Changing a nanobody against a PIN domain-containing protein from Methanobrevibacter

Target, PIN domain-containing protein: MIFLDTSYIIGLIIKNDRYCNISNDIKSNLKNEAKITNITVLIEVLNSLNKYNFHGDVGELVKYLLSCNIFHFLTFDDYQIAINLFKYYDGGINFSDCTILESMQKHGITRIASFDSDFDKIRGIQRIGGV
Starting nanobody, numbered, like the target, sequentially along the chain: QVQLQESGGGLVQAGGSLRLSCTASGRTSSIRAMGWFRQAPGKDREFVAAILLLFGVPDNAGSVKGRFTISRDNAKNTVYLQMNSLKPEDTAVYYCAALNYGSSPRRDNYAYWGQGTQVTVSS

Everything reported here, structures and outcomes alike, is computed: the outcomes reflect how a model scored each interface, and nothing was measured in a laboratory.

1. The starting nanobody was the first incumbent, and the first change was P58Y, in the second binding loop (CDR2). Pro58 rested against the target's Tyr88, and its backbone hydrogen-bonded to the target's Asn84; both target residues lie on a helix. The predicted binding change for P58Y was a large decrease, so the incumbent stayed. The model could not place Tyr58 with confidence, which leaves no new contacts to read. A plausible reason is size: tyrosine is much bulkier than proline, and the space beside Tyr88 may not have admitted it.

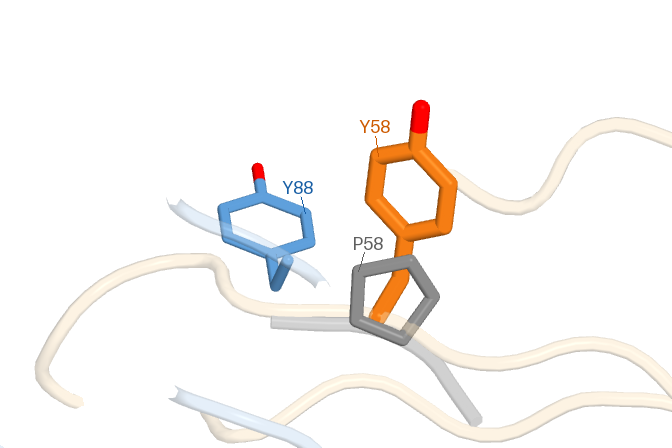
The P58Y change beside the target's Tyr88, with the old side chain in gray, the new one in orange and the target in blue. Here and below, any dashes link polar atoms that lie close in one sampled model; the text goes by what most predictions agree on, which may be fewer bonds.

2. The next design carried P105Y, in the third binding loop (CDR3). Pro105 touched a single target residue, Ile81, on the same helix as Asn84 and Tyr88. P105Y was predicted to weaken binding to the target, plainly though not drastically, and the incumbent was kept. Tyr105 still touched Ile81 but added no other contact. Elsewhere, the binder's Arg32 lost its backbone hydrogen bond to Gln105 and its packing there, and Arg106 no longer packed against Asp77. The larger side chain thus seemed to bring no gain of its own while neighboring contacts were lost.

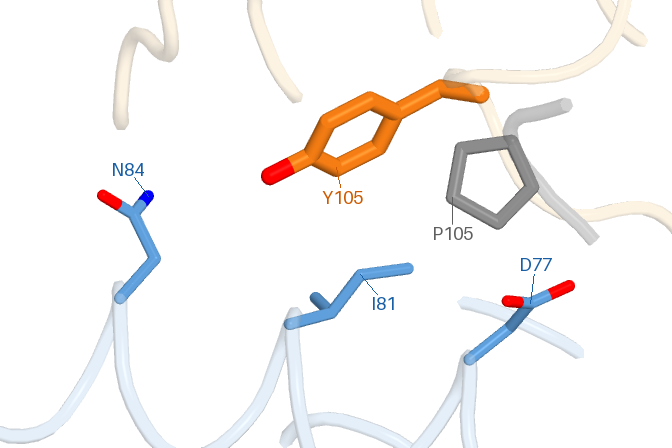
The P105Y change, shown with the target's Asp77, Ile81 and Asn84.

3. F55V came next, in CDR2. Phe55 sat among mostly nonpolar target residues: Leu101 and Gln105 on a second helix, Ile122 in a loop and Ile125 on a strand. The modelled interaction between the target and the F55V variant was essentially unaffected, and the incumbent remained in place. Val55 kept Leu101, Ile122 and Ile125 but lost Gln105, and Arg32 again lost its backbone hydrogen bond to Gln105. Valine is smaller than phenylalanine but also nonpolar, which probably explains why it was tolerated among these residues.

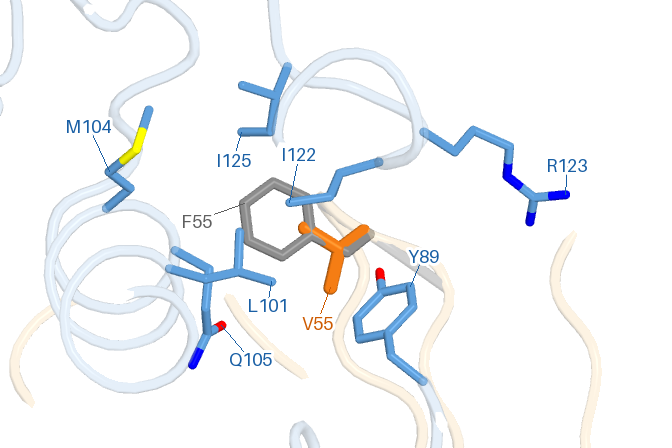
The F55V change among target residues including Leu101, Gln105, Ile122 and Ile125.

4. This design joined two changes, R32Y/Y101R. Arg32, in the first binding loop (CDR1), formed a salt bridge with the target's Glu102, hydrogen-bonded to Gln105 through both backbone and side chain, and packed on Gln105 and Lys106. Tyr101, in CDR3, lay against His107 and Gly108. The predicted binding change was a decrease, and the incumbent stood. Tyr32 kept a hydrogen bond to Glu102 and its packing on Gln105 and Lys106, while Arg101 hydrogen-bonded to the backbone of Gln105 and touched Gly108. Gly102 lost its backbone pairing with Lys106. Tyrosine cannot replace arginine's positive charge opposite Glu102, which may have contributed, but the pair does not show which change mattered more.

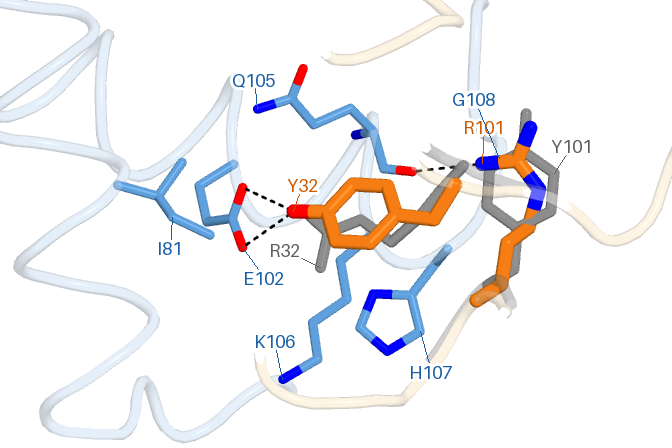
The R32Y and Y101R changes, shown with target residues including Glu102, Gln105, Lys106 and Gly108.

5. P58L/Y101W also altered two loops. Pro58 had its contact with Tyr88 and its backbone hydrogen bond to Asn84; Tyr101 had His107 and Gly108. Together the changes were predicted to weaken binding to the target severely, and the incumbent was unchanged. Neither Leu58 nor Trp101 settled into a reliable position in the model, so there are no contacts to explain the result. P58Y had also fared far worse by itself, so the loss of Pro58 is a reasonable suspect, but Y101W was not isolated.

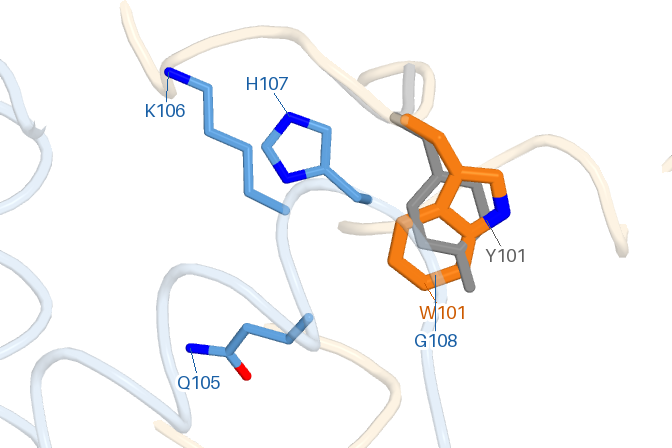
The Y101W change from the P58L/Y101W design, near the target's Gln105, Lys106, His107 and Gly108.

6. G102Y put a large side chain in the middle of CDR3. Gly102 has no side chain to offer, and it met the target through a hydrogen bond between its own backbone and that of Lys106. The interaction between the target and the G102Y variant was predicted to suffer, and the incumbent held. Tyr102 packed on His107, but the backbone pairing with Lys106 disappeared, as did both of Arg32's hydrogen bonds to Gln105 and Phe55's contact with Leu101. One new aromatic contact probably did not make up for several lost ones.

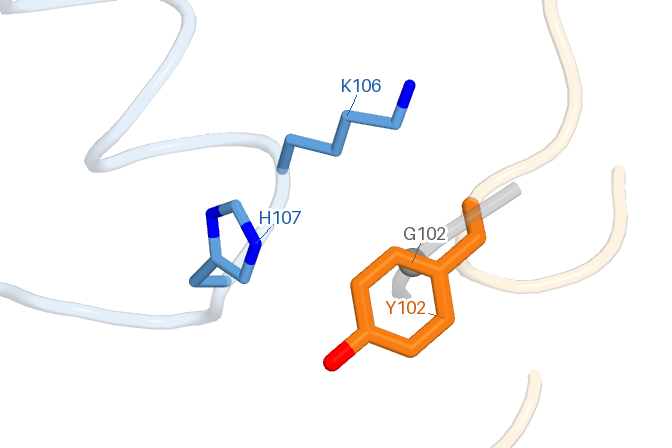
The G102Y change, with the target's Lys106 and His107.

7. V57Y was a CDR2 change. Val57 packed on Leu85, Tyr88 and Tyr89, a largely nonpolar stretch of the target's first interface helix. The predicted binding change was a decrease, and the incumbent stayed. Tyr57 held on to Leu85 and Tyr88 and reached Asn84, but lost Tyr89. The likely issue is size: a small nonpolar side chain seemed to suit this place better than a large one carrying a polar hydroxyl.

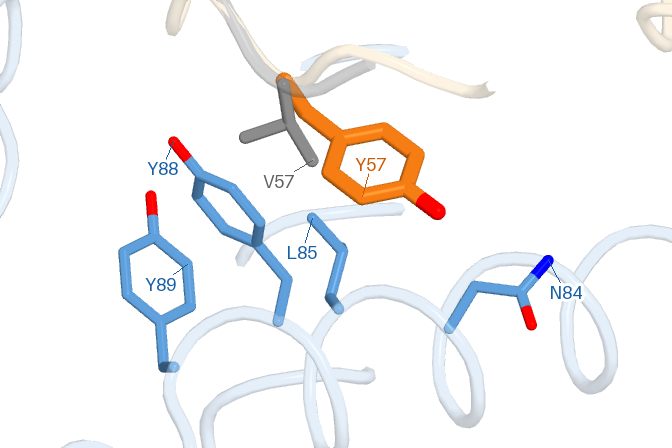
The V57Y change against the target's Asn84, Leu85, Tyr88 and Tyr89.

8. G56Y altered the neighboring CDR2 residue. Gly56 was at the margin of the interface, with only slight contact to Tyr88. The change was predicted to leave binding to the target about the same, so the incumbent was retained. Tyr56 turned up against Arg123, in a target loop, and Phe55 gained a contact with Met104. These additions brought no clear predicted benefit, and the contacts alone do not say why.

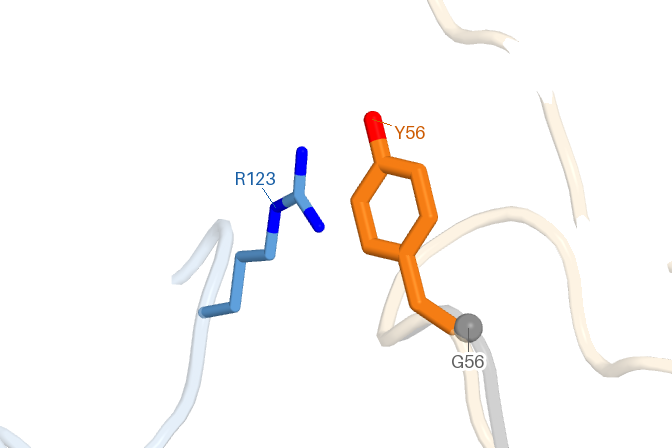
The G56Y change beside the target's Arg123.

9. R32G/P105D removed a charge from CDR1 and added an opposite one to CDR3. Arg32 supplied the salt bridge to Glu102 and the hydrogen bonds to Gln105; Pro105 touched Ile81. The predicted interaction between the target and this variant suffered, and the incumbent was kept. Gly32 retained only a backbone hydrogen bond to Gln105. Asp105 lay close to the target's Asp77, which is also negative, and Arg106 lost both its packing and its salt bridge with Asp77. Repulsion between like charges is a sensible inference, but losing Arg32's side chain may have counted too.

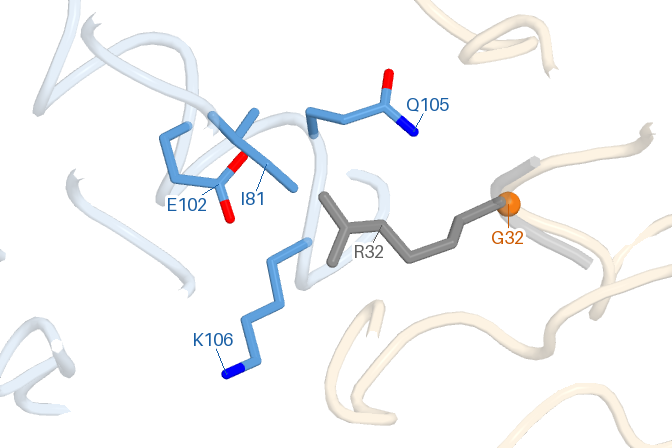
The R32G change from the R32G/P105D design, with the target's Ile81, Glu102, Gln105 and Lys106.

10. R32Y/D59S returned to position 32 and paired it with CDR2. Arg32 had the contacts with Glu102, Gln105 and Lys106 already described, and Asp59 packed on Asn84. The predicted binding change was a large decrease, leaving the incumbent as it was. Neither Tyr32 nor Ser59 had a dependable modelled position, so the contacts cannot explain the drop. R32Y had been part of an earlier design that lost less ground, but with a different partner, so the blame cannot be divided.

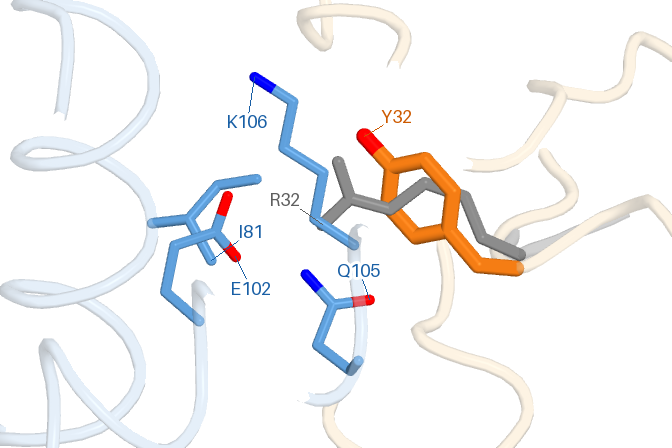
The R32Y change from the R32Y/D59S design, near the target's Ile81, Glu102, Gln105 and Lys106.

11. D59F changed the same CDR2 position alone. Asp59, small and negatively charged, touched only Asn84. The change was predicted to strengthen binding to the target, and this design became the new incumbent. Phe59 kept Asn84 and added Ile81, while Phe55 gained Met104; Tyr101 lost its packing on His107. The probable reason is that a large, nonpolar aromatic ring can cover Ile81 in a way that a charged aspartate does not.

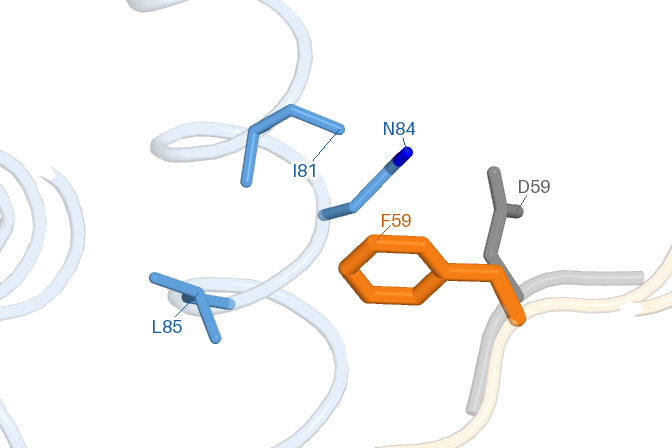
The D59F change, with the target's Ile81, Asn84 and Leu85.

12. F55M was made on the D59F design. There Phe55 touched Leu101, Met104, Gln105, Ile122 and Ile125. The modelled interaction between the target and the F55M variant was about as good as before, so the incumbent stayed. Met55 kept Leu101, Gln105 and Ile122 but gave up Met104 and Ile125, and Leu54 lost Gly108. As with valine, the replacement was nonpolar, which may be what this greasy patch chiefly asks for.

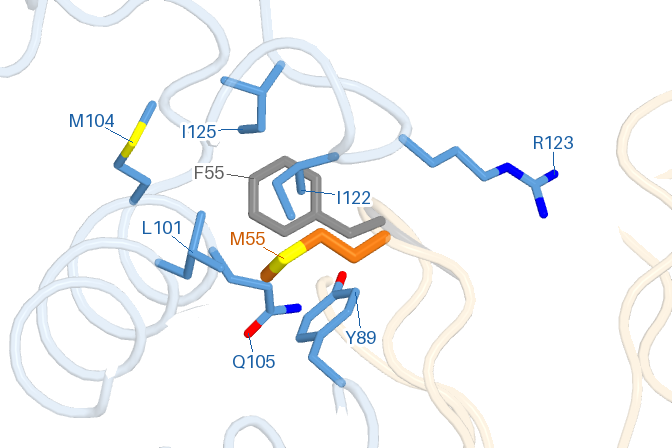
The F55M change among target residues including Leu101, Met104, Gln105, Ile122 and Ile125.

13. S104Y enlarged a CDR3 residue. In the incumbent, Ser104 packed on Asp77 and hydrogen-bonded to Lys106. The predicted binding change was a decrease, and the incumbent was not replaced. Yet Tyr104 made more contacts than serine had: hydrogen bonds to Thr75, Asp78 and Lys106, and packing on Asp77, Asp78, Ile81 and Lys106. Phe55 lost Leu101, and Arg106 lost its packing on Asp77. Those losses may have mattered, but the contact list does not really explain the result.

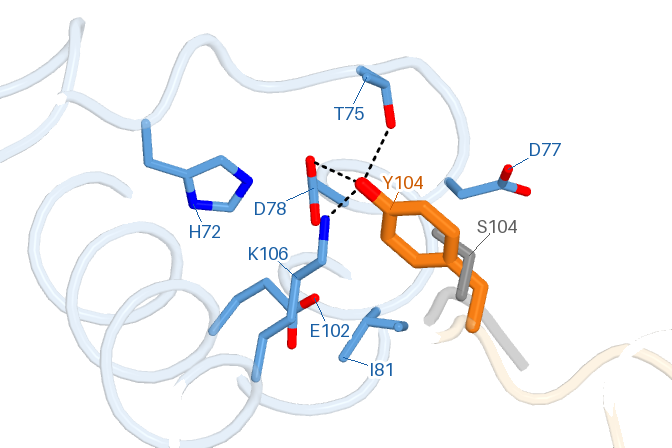
The S104Y change, shown with target residues including Thr75, Asp77, Asp78, Ile81 and Lys106.

14. V57I/R106K made two conservative changes. Val57 packed on Leu85, Tyr88 and Tyr89; Arg106 packed on Asp77 and formed a salt bridge with it. The pair was predicted to weaken binding to the target, and the incumbent remained. Ile57 touched the same three residues, Lys106 of the binder kept both the packing and the salt bridge, and Phe55 even gained Gly124. The contacts offer no explanation, and the two changes cannot be separated.

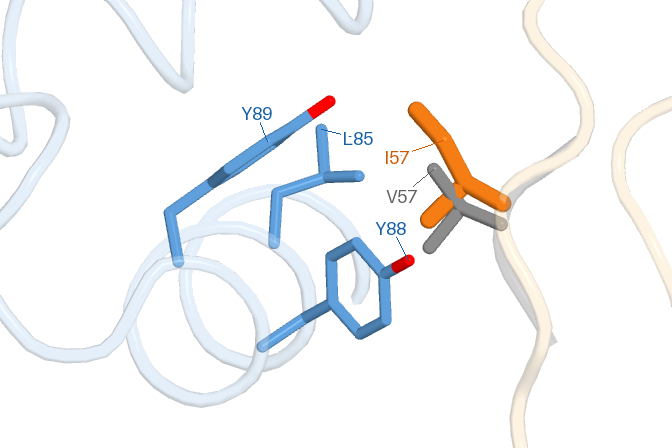
The V57I change from the V57I/R106K design, against the target's Leu85, Tyr88 and Tyr89.

15. L52Y/P105Y placed a tyrosine in each of two loops. Leu52, in CDR2, packed on Gln105, and Pro105 on Ile81. The predicted interaction between the target and this variant benefited, and it became the new incumbent. Tyr52 kept Gln105 and added Ile81; Tyr105 packed on Asp77, Gln80 and Ile81 and hydrogen-bonded to Asp77. Arg32 lost its salt bridge and hydrogen bonds, touching Gly108 instead. Tyrosine's mix of aromatic ring and polar hydroxyl plausibly suits a surface where Ile81 lies near Asp77. P105Y alone had ranked worse on the starting nanobody, so its value may depend on L52Y, on D59F or on both.

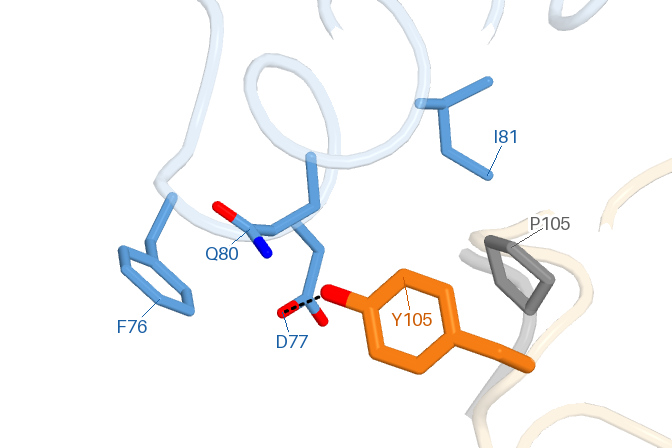
The P105Y change from the L52Y/P105Y design, with the target's Phe76, Asp77, Gln80 and Ile81.

16. F55I/R106D was built on that incumbent. Phe55 lay among Leu101, Met104, Gln105, Ile122 and Ile125, and Arg106 had its salt bridge with Asp77. The predicted binding change was a large decrease, so the incumbent stayed. Ile55 kept Gln105, Ile122 and Ile125, but Asp106 found no lasting contact, and Tyr105 lost Asp77 altogether. Placing a negative charge where a positive one had faced Asp77 is the likelier cause, since other nonpolar residues at position 55 had been tolerated, though neither change was tested alone.

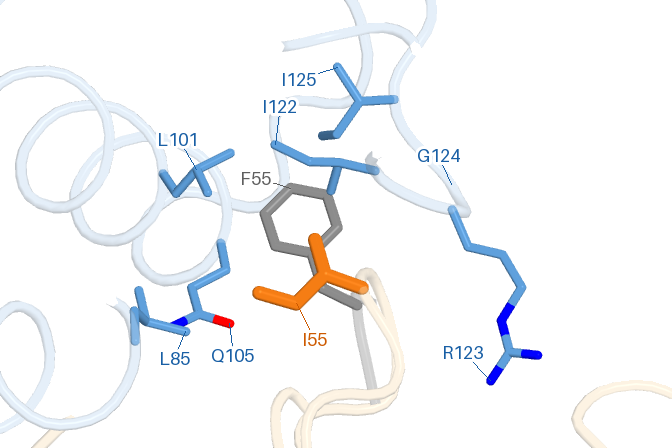
The F55I change from the F55I/R106D design, with target residues including Gln105, Ile122 and Ile125.

The best design overall was therefore the starting nanobody with L52Y, D59F and P105Y, predicted to bind far better than the start.

Final design: QVQLQESGGGLVQAGGSLRLSCTASGRTSSIRAMGWFRQAPGKDREFVAAIYLLFGVPFNAGSVKGRFTISRDNAKNTVYLQMNSLKPEDTAVYYCAALNYGSSYRRDNYAYWGQGTQVTVSS

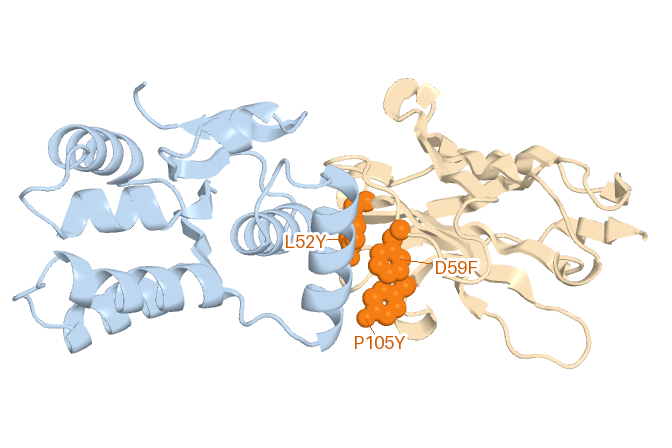
The whole final complex, with the target in pale blue, the binder in pale orange and the changed side chains as orange spheres.

What this target wants from a binder, as far as these predictions go, is aromatic cover over Ile81 together with positive charge at Asp77. They favor phenylalanine at position 59, the one gain traced to a single change. They also favor tyrosines at 52 and 105 as a pair; at 105, tyrosine alone on the start did not help. Arginine at 106 is the safer choice opposite Asp77, and acidic residues near it are best avoided, though both aspartates tried there came with a second change.

Position 55 needs a nonpolar side chain to meet Leu101, Gln105 and Ile122, and it has some freedom in size. Valine at 57 is favored over tyrosine against Leu85 and Tyr88, while isoleucine remains unresolved. Pro58, Gly102 and Ser104 are best left alone: large side chains fared worse at each. Position 56 gained nothing clear from tyrosine. Every design that replaced Arg32 ranked worse, always alongside another change, yet the best design kept the arginine without its salt bridge to Glu102, so that bridge does not look essential. Tyr101, changed only in pairs, is an open question.